Designing an antibody Fv against a DUF1878 family protein

How does an antibody grip a surface where acidic and basic side chains sit side by side, along loops with exposed backbone? Polar groups that give up water need new partners, and a charge that suits one neighbour may repel the next. The target here is a DUF1878 family protein from Pontibacillus, possibly a single domain of it.

Target sequence: MHYEEKIVAYAEMFNQKKDYVQCHHISREMLLEGEHRDVAKCLATLSALLEQAEKEKWAGYQKLYSKLMLQLNQVEGFPFDRPSLIRQLQTFDEQVKQSVEVPTIILYKTM

Starting design: VH: QVQLQESGPELVKPGASVKISCKASGYTFTNYGMSWVKQSNGKSLEWIGIIRTLNGKINYNQKFKGKATLTVDQASSTAYMQLNSLTSEDSAVYYCVRMNYSLMKFDYWGQGTTLTVSS VL: DIVLTQSPSSIYASLGERVTLTCKASQDLLNYLNWFQQKPGKSPKTLIYRASNLADGVPSRFSGGGSGQDYSLTISSLEFEDIGIYYCLQLVDTPKTFGGGTRLEIK

Folding the sequences together gives this model.
Amino acid sequence: MHYEEKIVAYAEMFNQKKDYVQCHHISREMLLEGEHRDVAKCLATLSALLEQAEKEKWAGYQKLYSKLMLQLNQVEGFPFDRPSLIRQLQTFDEQVKQSVEVPTIILYKTM
Amino acid sequence: QVQLQESGPELVKPGASVKISCKASGYTFTNYGMSWVKQSNGKSLEWIGIIRTLNGKINYNQKFKGKATLTVDQASSTAYMQLNSLTSEDSAVYYCVRMNYSLMKFDYWGQGTTLTVSS
Amino acid sequence: DIVLTQSPSSIYASLGERVTLTCKASQDLLNYLNWFQQKPGKSPKTLIYRASNLADGVPSRFSGGGSGQDYSLTISSLEFEDIGIYYCLQLVDTPKTFGGGTRLEIK
């Protein structure tokens, strides 16, 4: 499966299915293939972050949040709207421990 | 005032199933999680799991996965826990407890449901 | 799983005495620790949340402290109504886990 097809699959799994375990699997496959490694790392960290939040594993969550924000600051060629994702993550971080539901994040295409 | 009213004591045979209810009142049910706790021998406490009352998502303690099933009925503001394939090791007092996510606090406890599994 | 070790297992103390209970965790709890009290024959009542915050309606003689892996509950002046078992609870990770309890008795 080519890089572009994996990005589409990741986005559908993330936005529609909210299956962050499968999202993590897709991004790990991207890492193993060696192409676009910085993008793959961001997507793996994003998936793992949401897994930890859903499982209420807050120690791991906090480490991954810090890691993801650094990765997003450095990544080039990110296939989604990065300013949107960063804003959503900041709001998510403020709310997730204080909410009966895990808040929703949506990946938007770049324009 | 917040109140969690559990169903009454249960005396059951091994191999049976039981469903314990926890009726919530005095607050908006869907704004808080509901957790279940087992207390054995009047002291030993184990977390069974938590259900997010608005969307029904559950985190189980792996030890109780397959033993316990958590559900909610939003219309009646009631949480349920079903315990299957009962053995004498399931004899305990079971509490529902409200999870206040904003405070990271188990803030209100039910009165407890005593389960006795006896042949 | 995070292990919470409470000590001592029992305390025998006089009215008016200052009493301190400890809860040691196997890893950092990020202060997501509750203390609760269970009086004989009663359901639990939460006293402290996020390590140091007093729950509503709890007398000011109760206080919580500590951070990281080491936490404490203090009763500044013991009263007869304080008899019971005290537990710590961590909410940082699933499975949520409890300490083994400290039994408080009055001489």
């Amino acid at each position: 499966m080519h890089y572009e097809e994996k990005i589409v699959a990741y986005a559908e799994m993330f936005n529609q299915k909210k299956d962050y375990v499968q999202c993590h699997h897709i991004s790990r496959e991207m890492l193993l293939e060696g192409e676009h490694r910085d993008v793959a790392k961001c997507l793996a960290t994003l998936s793992a972050l949401l897994e930890q939040a859903e499982k209420e594993k807050w120690a791991g969550y906090q480490k991954l949040y810090s890691k993801l924000m650094l990765q997003l600051n450095q990544v080039e060629g990110f296939p989604f709207d990065r300013p949107s994702l960063i804003r959503q993550l900041q709001t998510f971080d403020e709310q997730v421990k204080q909410s009966v539901e895990v808040p929703t994040i949506i990946l938007y295409k770049t324009m | 005032q917040v109140q969690l009213q559990e169903s009454g004591p249960e005396l059951v045979k091994p191999g049976a199933s039981v469903k314990i209810s926890c009726k919530a009142s005095g607050y908006t049910f869907t704004n808080y999680g509901m957790s279940w706790v087992k207390q054995s021998n009047g002291k030993s406490l184990e977390w069974i799991g938590i259900i997010r009352t608005l969307n029904g998502k559950i985190n189980y303690n792996q030890k109780f996965k397959g033993k316990a099933t958590l559900t909610v009925d939003q219309a009646s503001s009631t949480a349920y826990m079903q315990l299957n394939s009962l053995t004498s090791e399931d004899s305990a007092v079971y509490y529902c407890v409200r999870m206040n996510y904003s405070l990271m606090k188990f803030d209100y406890w039910g009165q407890g449901t005593t389960l006795t599994v006896s042949s | 799983d995070i292990v919470l070790t409470q000590s001592p297992s029992s305390i025998y103390a006089s009215l008016g005495e200052r009493v301190t209970l400890t809860c040691k965790a196997s890893q950092d709890l990020l202060n997501y620790l509750n203390w609760f009290q269970q009086k004989p024959g009663k359901s639990p009542k939460t006293l402290i949340y996020r390590a140091s915050n007093l729950a509503d309606g709890v007398p000011s003689r109760f206080s919580g402290g500590g951070s990281g892996q080491d936490y404490s509950l203090t009763i500044s002046s013991l009263e007869f109504e304080d008899i019971g078992i005290y537990y710590c609870l961590q909410l940082v990770d699933t499975p949520k886990t409890f300490g083994g309890g400290t039994r408080l008795e009055i001489k």

All structures and binding effects described here are computed, and none is measured. Numbering is sequential along each chain, with no antibody scheme applied. Binder residues and swaps are marked VH or VL, and unmarked residues belong to the target. Each variant is compared with the parent, the best design so far.

1. What does VH p.Arg52His / VL p.Asp93Glu do? VH Arg52 forms a salt bridge with Glu56 and hydrogen-bonds to the backbone of Ser99 and Val100. VL Asp93 lies against Lys57 and bonds to the backbone of Trp58 and Ala59. Prediction: the pair is expected to hurt badly, and the parent stays. The variant cannot be placed reliably on the target. Histidine probably lacks arginine's reach and charge, but either swap could be responsible.

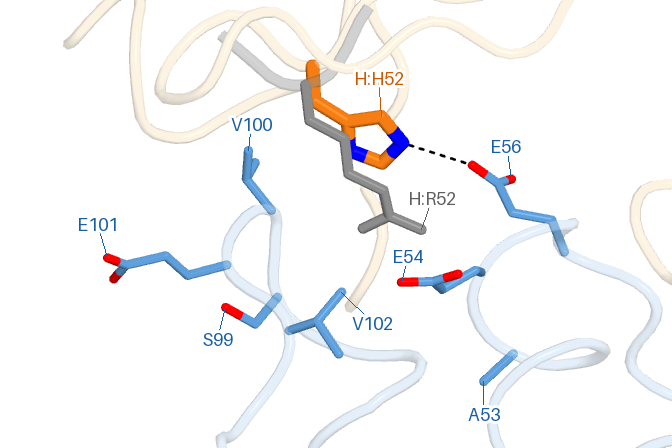
VH p.Arg52His near Glu56, Ser99 and Val100, with the old side chain gray, the new one orange and target residues blue. Only one of the repeated predictions is pictured each time, with dashes for its possible hydrogen bonds; some don't hold up in repeat predictions, and the text doesn't count them.

2. How does VH p.Asn59Trp / VL p.Tyr32Gln fare? VH Asn59 bonds to the Glu54 backbone and touches Lys55, while VL Tyr32 rests on Lys97 and hydrogen-bonds to it. Prediction: this variant is predicted to bind more weakly and is dropped. VH Trp59 keeps the backbone bond, but VL Gln32 finds no lasting partner, so uncovering Lys97 may be the cost.

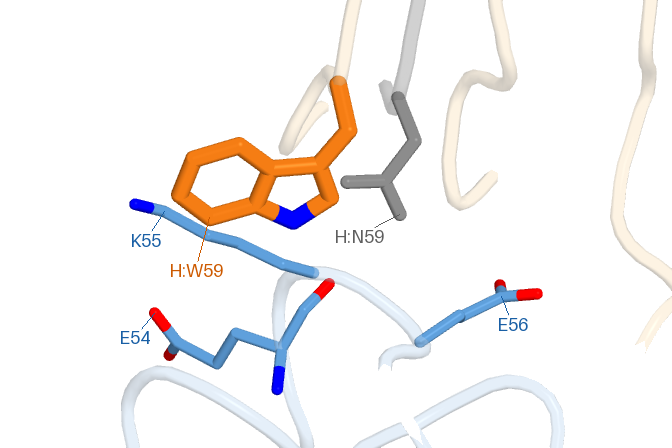
VH p.Asn59Trp beside Glu54, Lys55 and Glu56.

3. What follows from VH p.Asn55Phe / VH p.Lys57Arg? VH Asn55 touches Glu101, and VH Lys57 pairs with Glu54. Prediction: the modelled interface improves, making this the new parent. VH Phe55 lies against Glu101 and bonds to it through its own backbone, while VH Arg57 keeps the salt bridge and adds packing on Glu54. Broader side chains plausibly cover these glutamates better, though the swaps are not separated here.

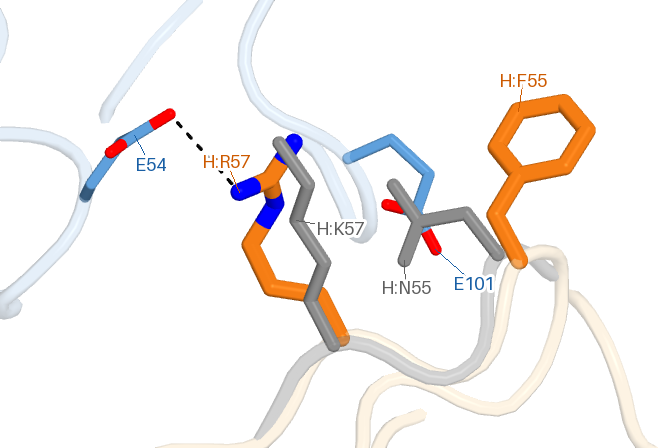
VH p.Asn55Phe / VH p.Lys57Arg with Glu54 and Glu101.

4. What is the effect of VL p.Lys96Arg? VL Lys96, in CDR-L3, forms a salt bridge with Glu56 and bonds to its backbone. Prediction: the swap is expected to enhance affinity and is carried forward. VL Arg96 keeps only the salt bridge, so the contacts do not explain the gain. Its flat guanidinium group may fit the carboxylate better.

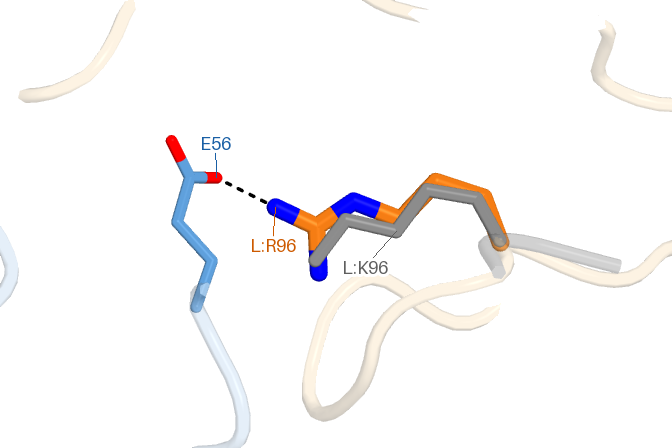
VL p.Lys96Arg next to Glu56.

5. What happens with VH p.Tyr101Val / VL p.Leu91Val? VH Tyr101, in CDR-H3, hydrogen-bonds to Glu56 and packs against it, Gln98, Ser99 and Val100. VL Leu91 only grazes Trp58. Prediction: the pair is predicted to be strongly deleterious and is discarded. VL Val91 still grazes Trp58, but VH Val101 scarcely reaches the target, which makes it the likelier culprit.

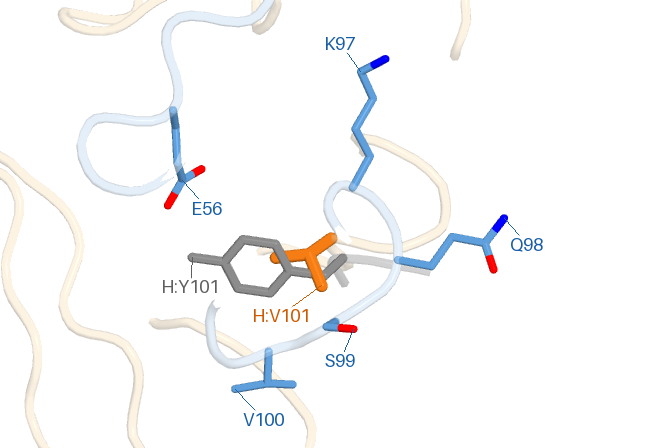
VH p.Tyr101Val with Glu56 and the stretch from Lys97 to Val100.

6. How does VL p.Tyr32His / VL p.Asp93Ser compare? VL Tyr32 packs against Lys97, and VL Asp93 touches Lys57 and bonds to the backbone of Trp58 and Ala59. Prediction: the modelled interface deteriorates sharply, so the parent stands. VL His32 hydrogen-bonds to Lys97, but VL Ser93 loses the backbone bonds. The carboxylate may matter because it accepts bonds from the start of the target's helix.

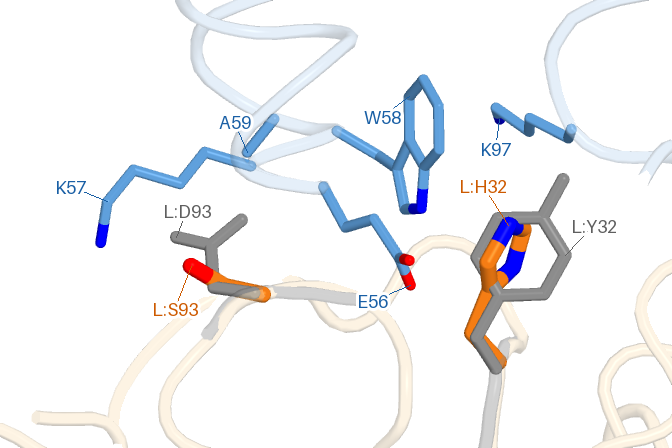
VL p.Tyr32His / VL p.Asp93Ser with Lys57, Trp58, Ala59 and Lys97.

7. What does VH p.Tyr101Asn change? The tyrosine links Glu56 with Gln98, Ser99 and Val100. Prediction: the swap is expected to reduce affinity and is not kept. VH Asn101 touches Gln98 and bonds to the Ser99 backbone, but loses Glu56 and Val100. It seems too small to span both loops.

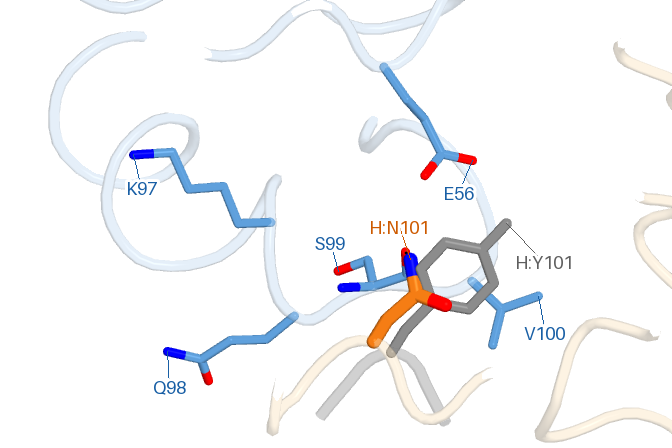
VH p.Tyr101Asn among Glu56, Gln98, Ser99 and Val100.

8. What comes of VL p.Gln27Val / VL p.Thr94Trp? VL Gln27 just brushes Ala59, while VL Thr94 hydrogen-bonds along Lys55, Glu56 and Lys57. Prediction: the variant is predicted to bind far more weakly and is set aside. No dependable binding mode emerges. A bulky indole probably cannot fit where threonine hugs the loop, although the second swap may contribute.

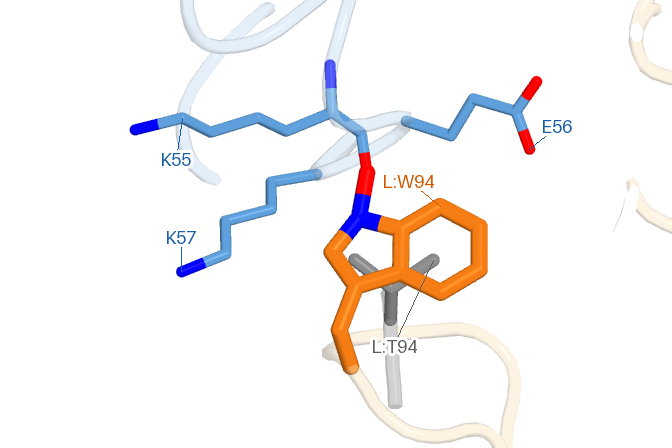
VL p.Thr94Trp against Lys55, Glu56 and Lys57.

9. How does the interface respond to VL p.Tyr32Arg? The tyrosine, in CDR-L1, lies against Lys97. Prediction: the swap is expected to hurt, and the parent is unchanged. VL Arg32 puts a positive charge close to that lysine, so repulsion is a likely cause.

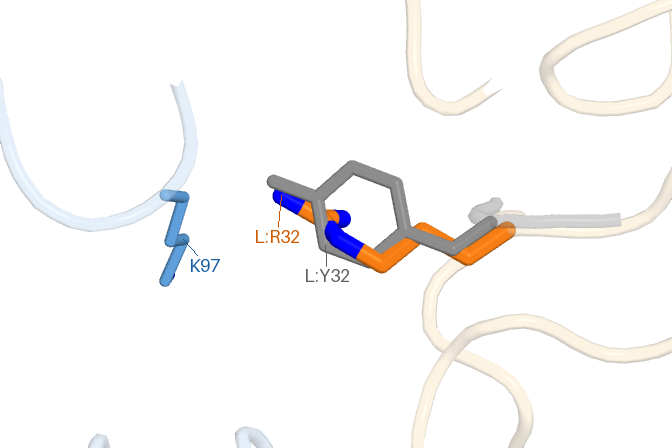
VL p.Tyr32Arg near Lys97.

10. What about VL p.Leu30Phe / VL p.Leu91Ser? In this parent VL Leu30 touches Gln62, and VL Leu91 skims Trp58. Prediction: weaker binding is predicted, and neither swap is retained. VL Phe30 contacts Ala59 instead, while VL Ser91 still skims Trp58. These modest shifts offer no clear explanation.

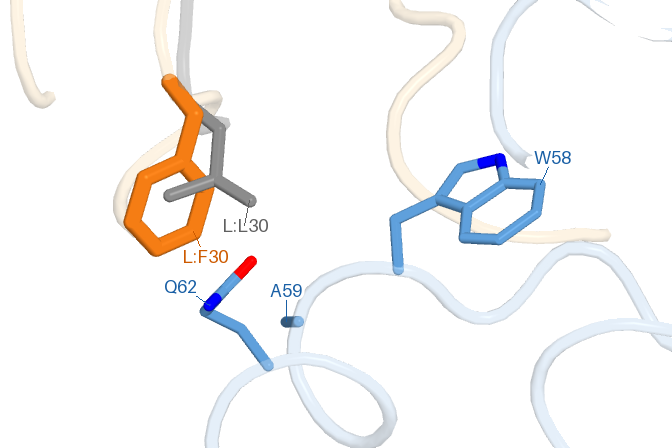
VL p.Leu30Phe with Trp58, Ala59 and Gln62.

11. What does VH p.Phe55Tyr bring? The phenylalanine, in CDR-H2, rests on Glu101. Prediction: the swap is predicted to be beneficial and joins the parent. VH Tyr55 makes the same contact with no new hydrogen bond, leaving the cause uncertain. A hydroxyl may simply suit these polar surroundings.

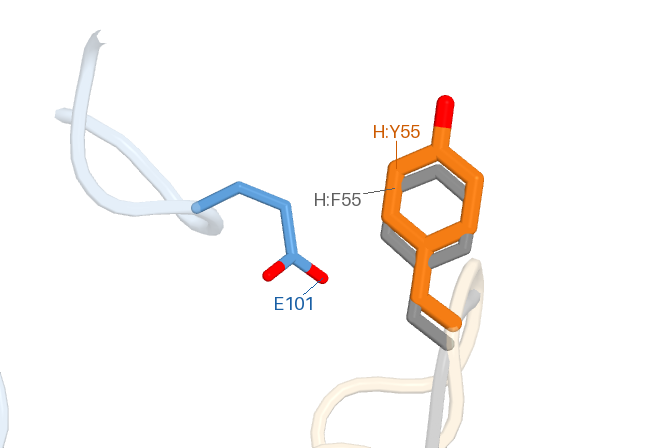
VH p.Phe55Tyr beside Glu101.

12. Where does VH p.Arg57Lys lead? VH Arg57 now bonds to the Glu54 backbone and forms a salt bridge with Glu101. Prediction: the modelled interface deteriorates, so arginine stays. VH Lys57 holds Glu54 but loses Glu101, suggesting that arginine's branched head is better at reaching both.

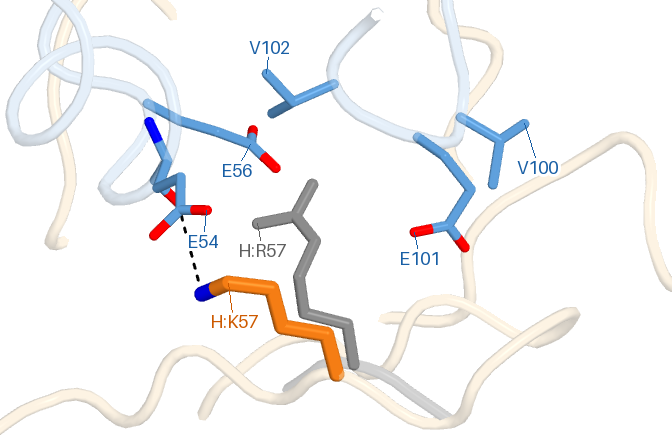
VH p.Arg57Lys with Glu54, Glu56 and Glu101.

13. What results from VL p.Tyr32Ile / VL p.Thr94Pro? VL Tyr32 covers Lys97, and VL Thr94 bonds along Lys55 to Lys57. Prediction: the pair is expected to reduce affinity greatly and is rejected. VL Ile32 contacts Trp58 in place of Lys97, and VL Pro94 packs on the loop without hydrogen bonds. Proline has neither a hydroxyl nor a backbone NH, which could explain much of the loss.

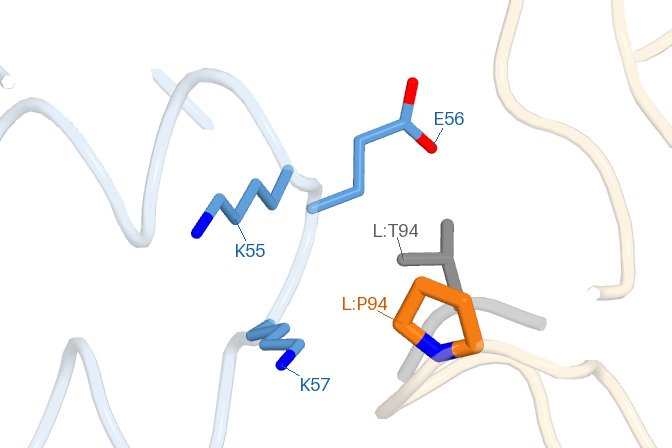
VL p.Thr94Pro alongside Lys55, Glu56 and Lys57.

14. How does VL p.Asp93Glu / VL p.Arg96Lys perform? VL Asp93 touches Lys57 and bonds to the Trp58 backbone, while VL Arg96 pairs with Glu56. Prediction: much weaker binding is predicted, and the parent remains. VL Lys96 keeps the salt bridge, and VL Glu93 bonds to the Ala59 backbone instead. Undoing variant 4 probably costs something, and the longer acid may add a poorer fit.

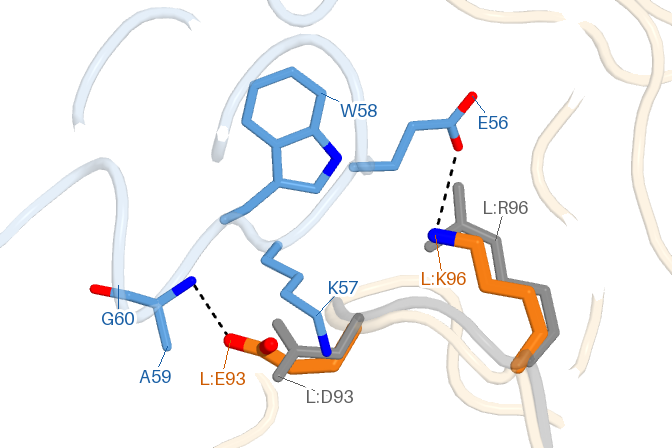
VL p.Asp93Glu / VL p.Arg96Lys with Glu56, Lys57, Trp58 and Ala59.

15. What does VL p.Tyr32Trp do? The tyrosine's partner is still Lys97. Prediction: the swap is predicted to be deleterious and is left behind. VL Trp32 also packs against Lys97, so no lost contact accounts for this. The larger rigid ring may sit less comfortably.

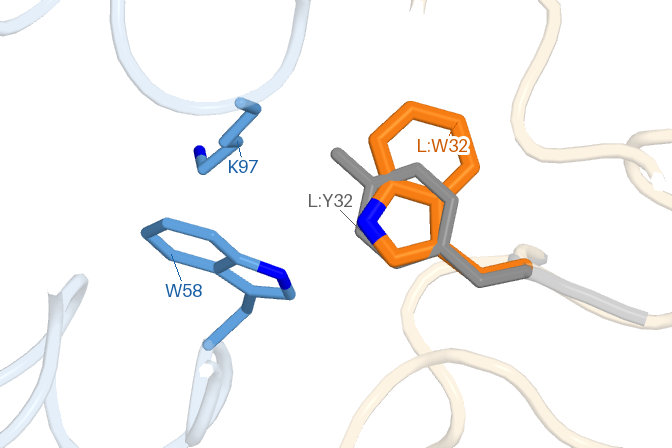
VL p.Tyr32Trp with Trp58 and Lys97.

16. How does VH p.Tyr101His / VL p.Tyr32Met fare? VH Tyr101 joins Glu56 to Gln98, Ser99 and Val100, and VL Tyr32 lies on Lys97. Prediction: this variant is predicted to bind more tightly and becomes the parent. VH His101 keeps the Glu56 hydrogen bond and the packing on the other loop. VL Met32 reaches both Trp58 and Lys97, perhaps because it is flexible, and VH Met104 now touches Lys97. Neither swap can be credited alone.

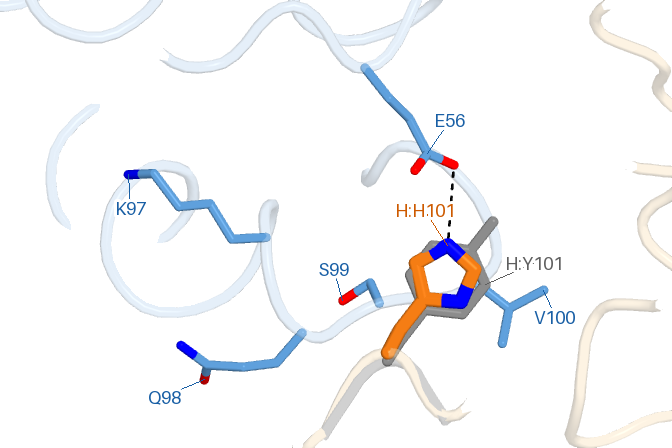
VH p.Tyr101His with Glu56, Gln98, Ser99 and Val100.

17. What follows from VH p.Gly33Val / VH p.His101Glu? VH Gly33 lies at the fringe of Val100, and VH His101 bonds to Glu56 and packs from Gln98 to Val100. Prediction: the pair is expected to hurt severely and is not adopted. The model gives no reliable placement. VH Glu101 would plausibly repel the target's Glu56, and VH Val33 may crowd Val100.

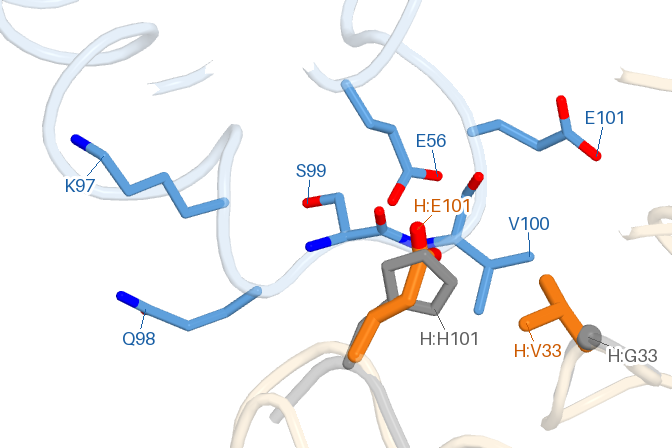
VH p.Gly33Val / VH p.His101Glu laid onto the parent's pose, near Glu56, Val100 and Glu101.

The best design is variant 16, which carries VH p.Asn55Tyr / VH p.Lys57Arg / VH p.Tyr101His / VL p.Tyr32Met / VL p.Lys96Arg. It is predicted to bind far more tightly than the start, and its interface is modelled with confidence.

Final design: VH: QVQLQESGPELVKPGASVKISCKASGYTFTNYGMSWVKQSNGKSLEWIGIIRTLYGRINYNQKFKGKATLTVDQASSTAYMQLNSLTSEDSAVYYCVRMNHSLMKFDYWGQGTTLTVSS VL: DIVLTQSPSSIYASLGERVTLTCKASQDLLNMLNWFQQKPGKSPKTLIYRASNLADGVPSRFSGGGSGQDYSLTISSLEFEDIGIYYCLQLVDTPRTFGGGTRLEIK

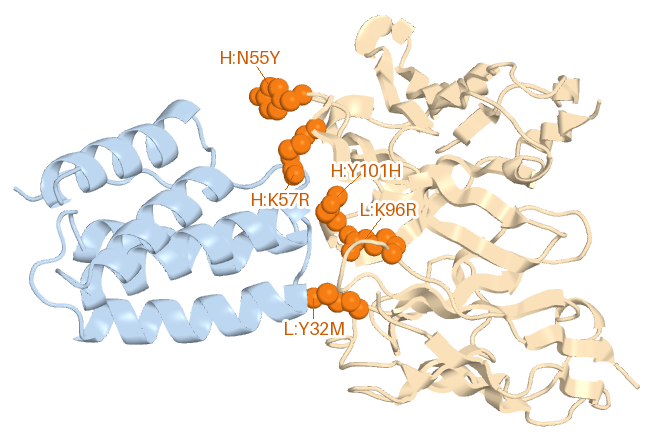
The final complex, with the target pale blue, the binder pale orange and side chains that differ from the start as orange spheres.

The predictions favor surrounding Glu56 with positive charges and hydrogen-bond donors: VH Arg52, VL Arg96 and a polar ring at VH 101 that also reaches Gln98 to Val100. They favor VH Tyr55 against Glu101, with VH Arg57 linking that glutamate to Glu54. The stretch from Lys55 to Ala59 appears to want short polar partners, VL Asp93 and VL Thr94, although these were only changed in pairs. At VL 32, the favored design has an uncharged, flexible methionine touching both Trp58 and Lys97.

The predictions argue against a positive charge beside Lys97, tryptophan at VL 32, lysine at VH 57 or VL 96, and small side chains at VH 101. With less certainty, they also warn against an acid facing Glu56 and against bulk or proline at VL 94.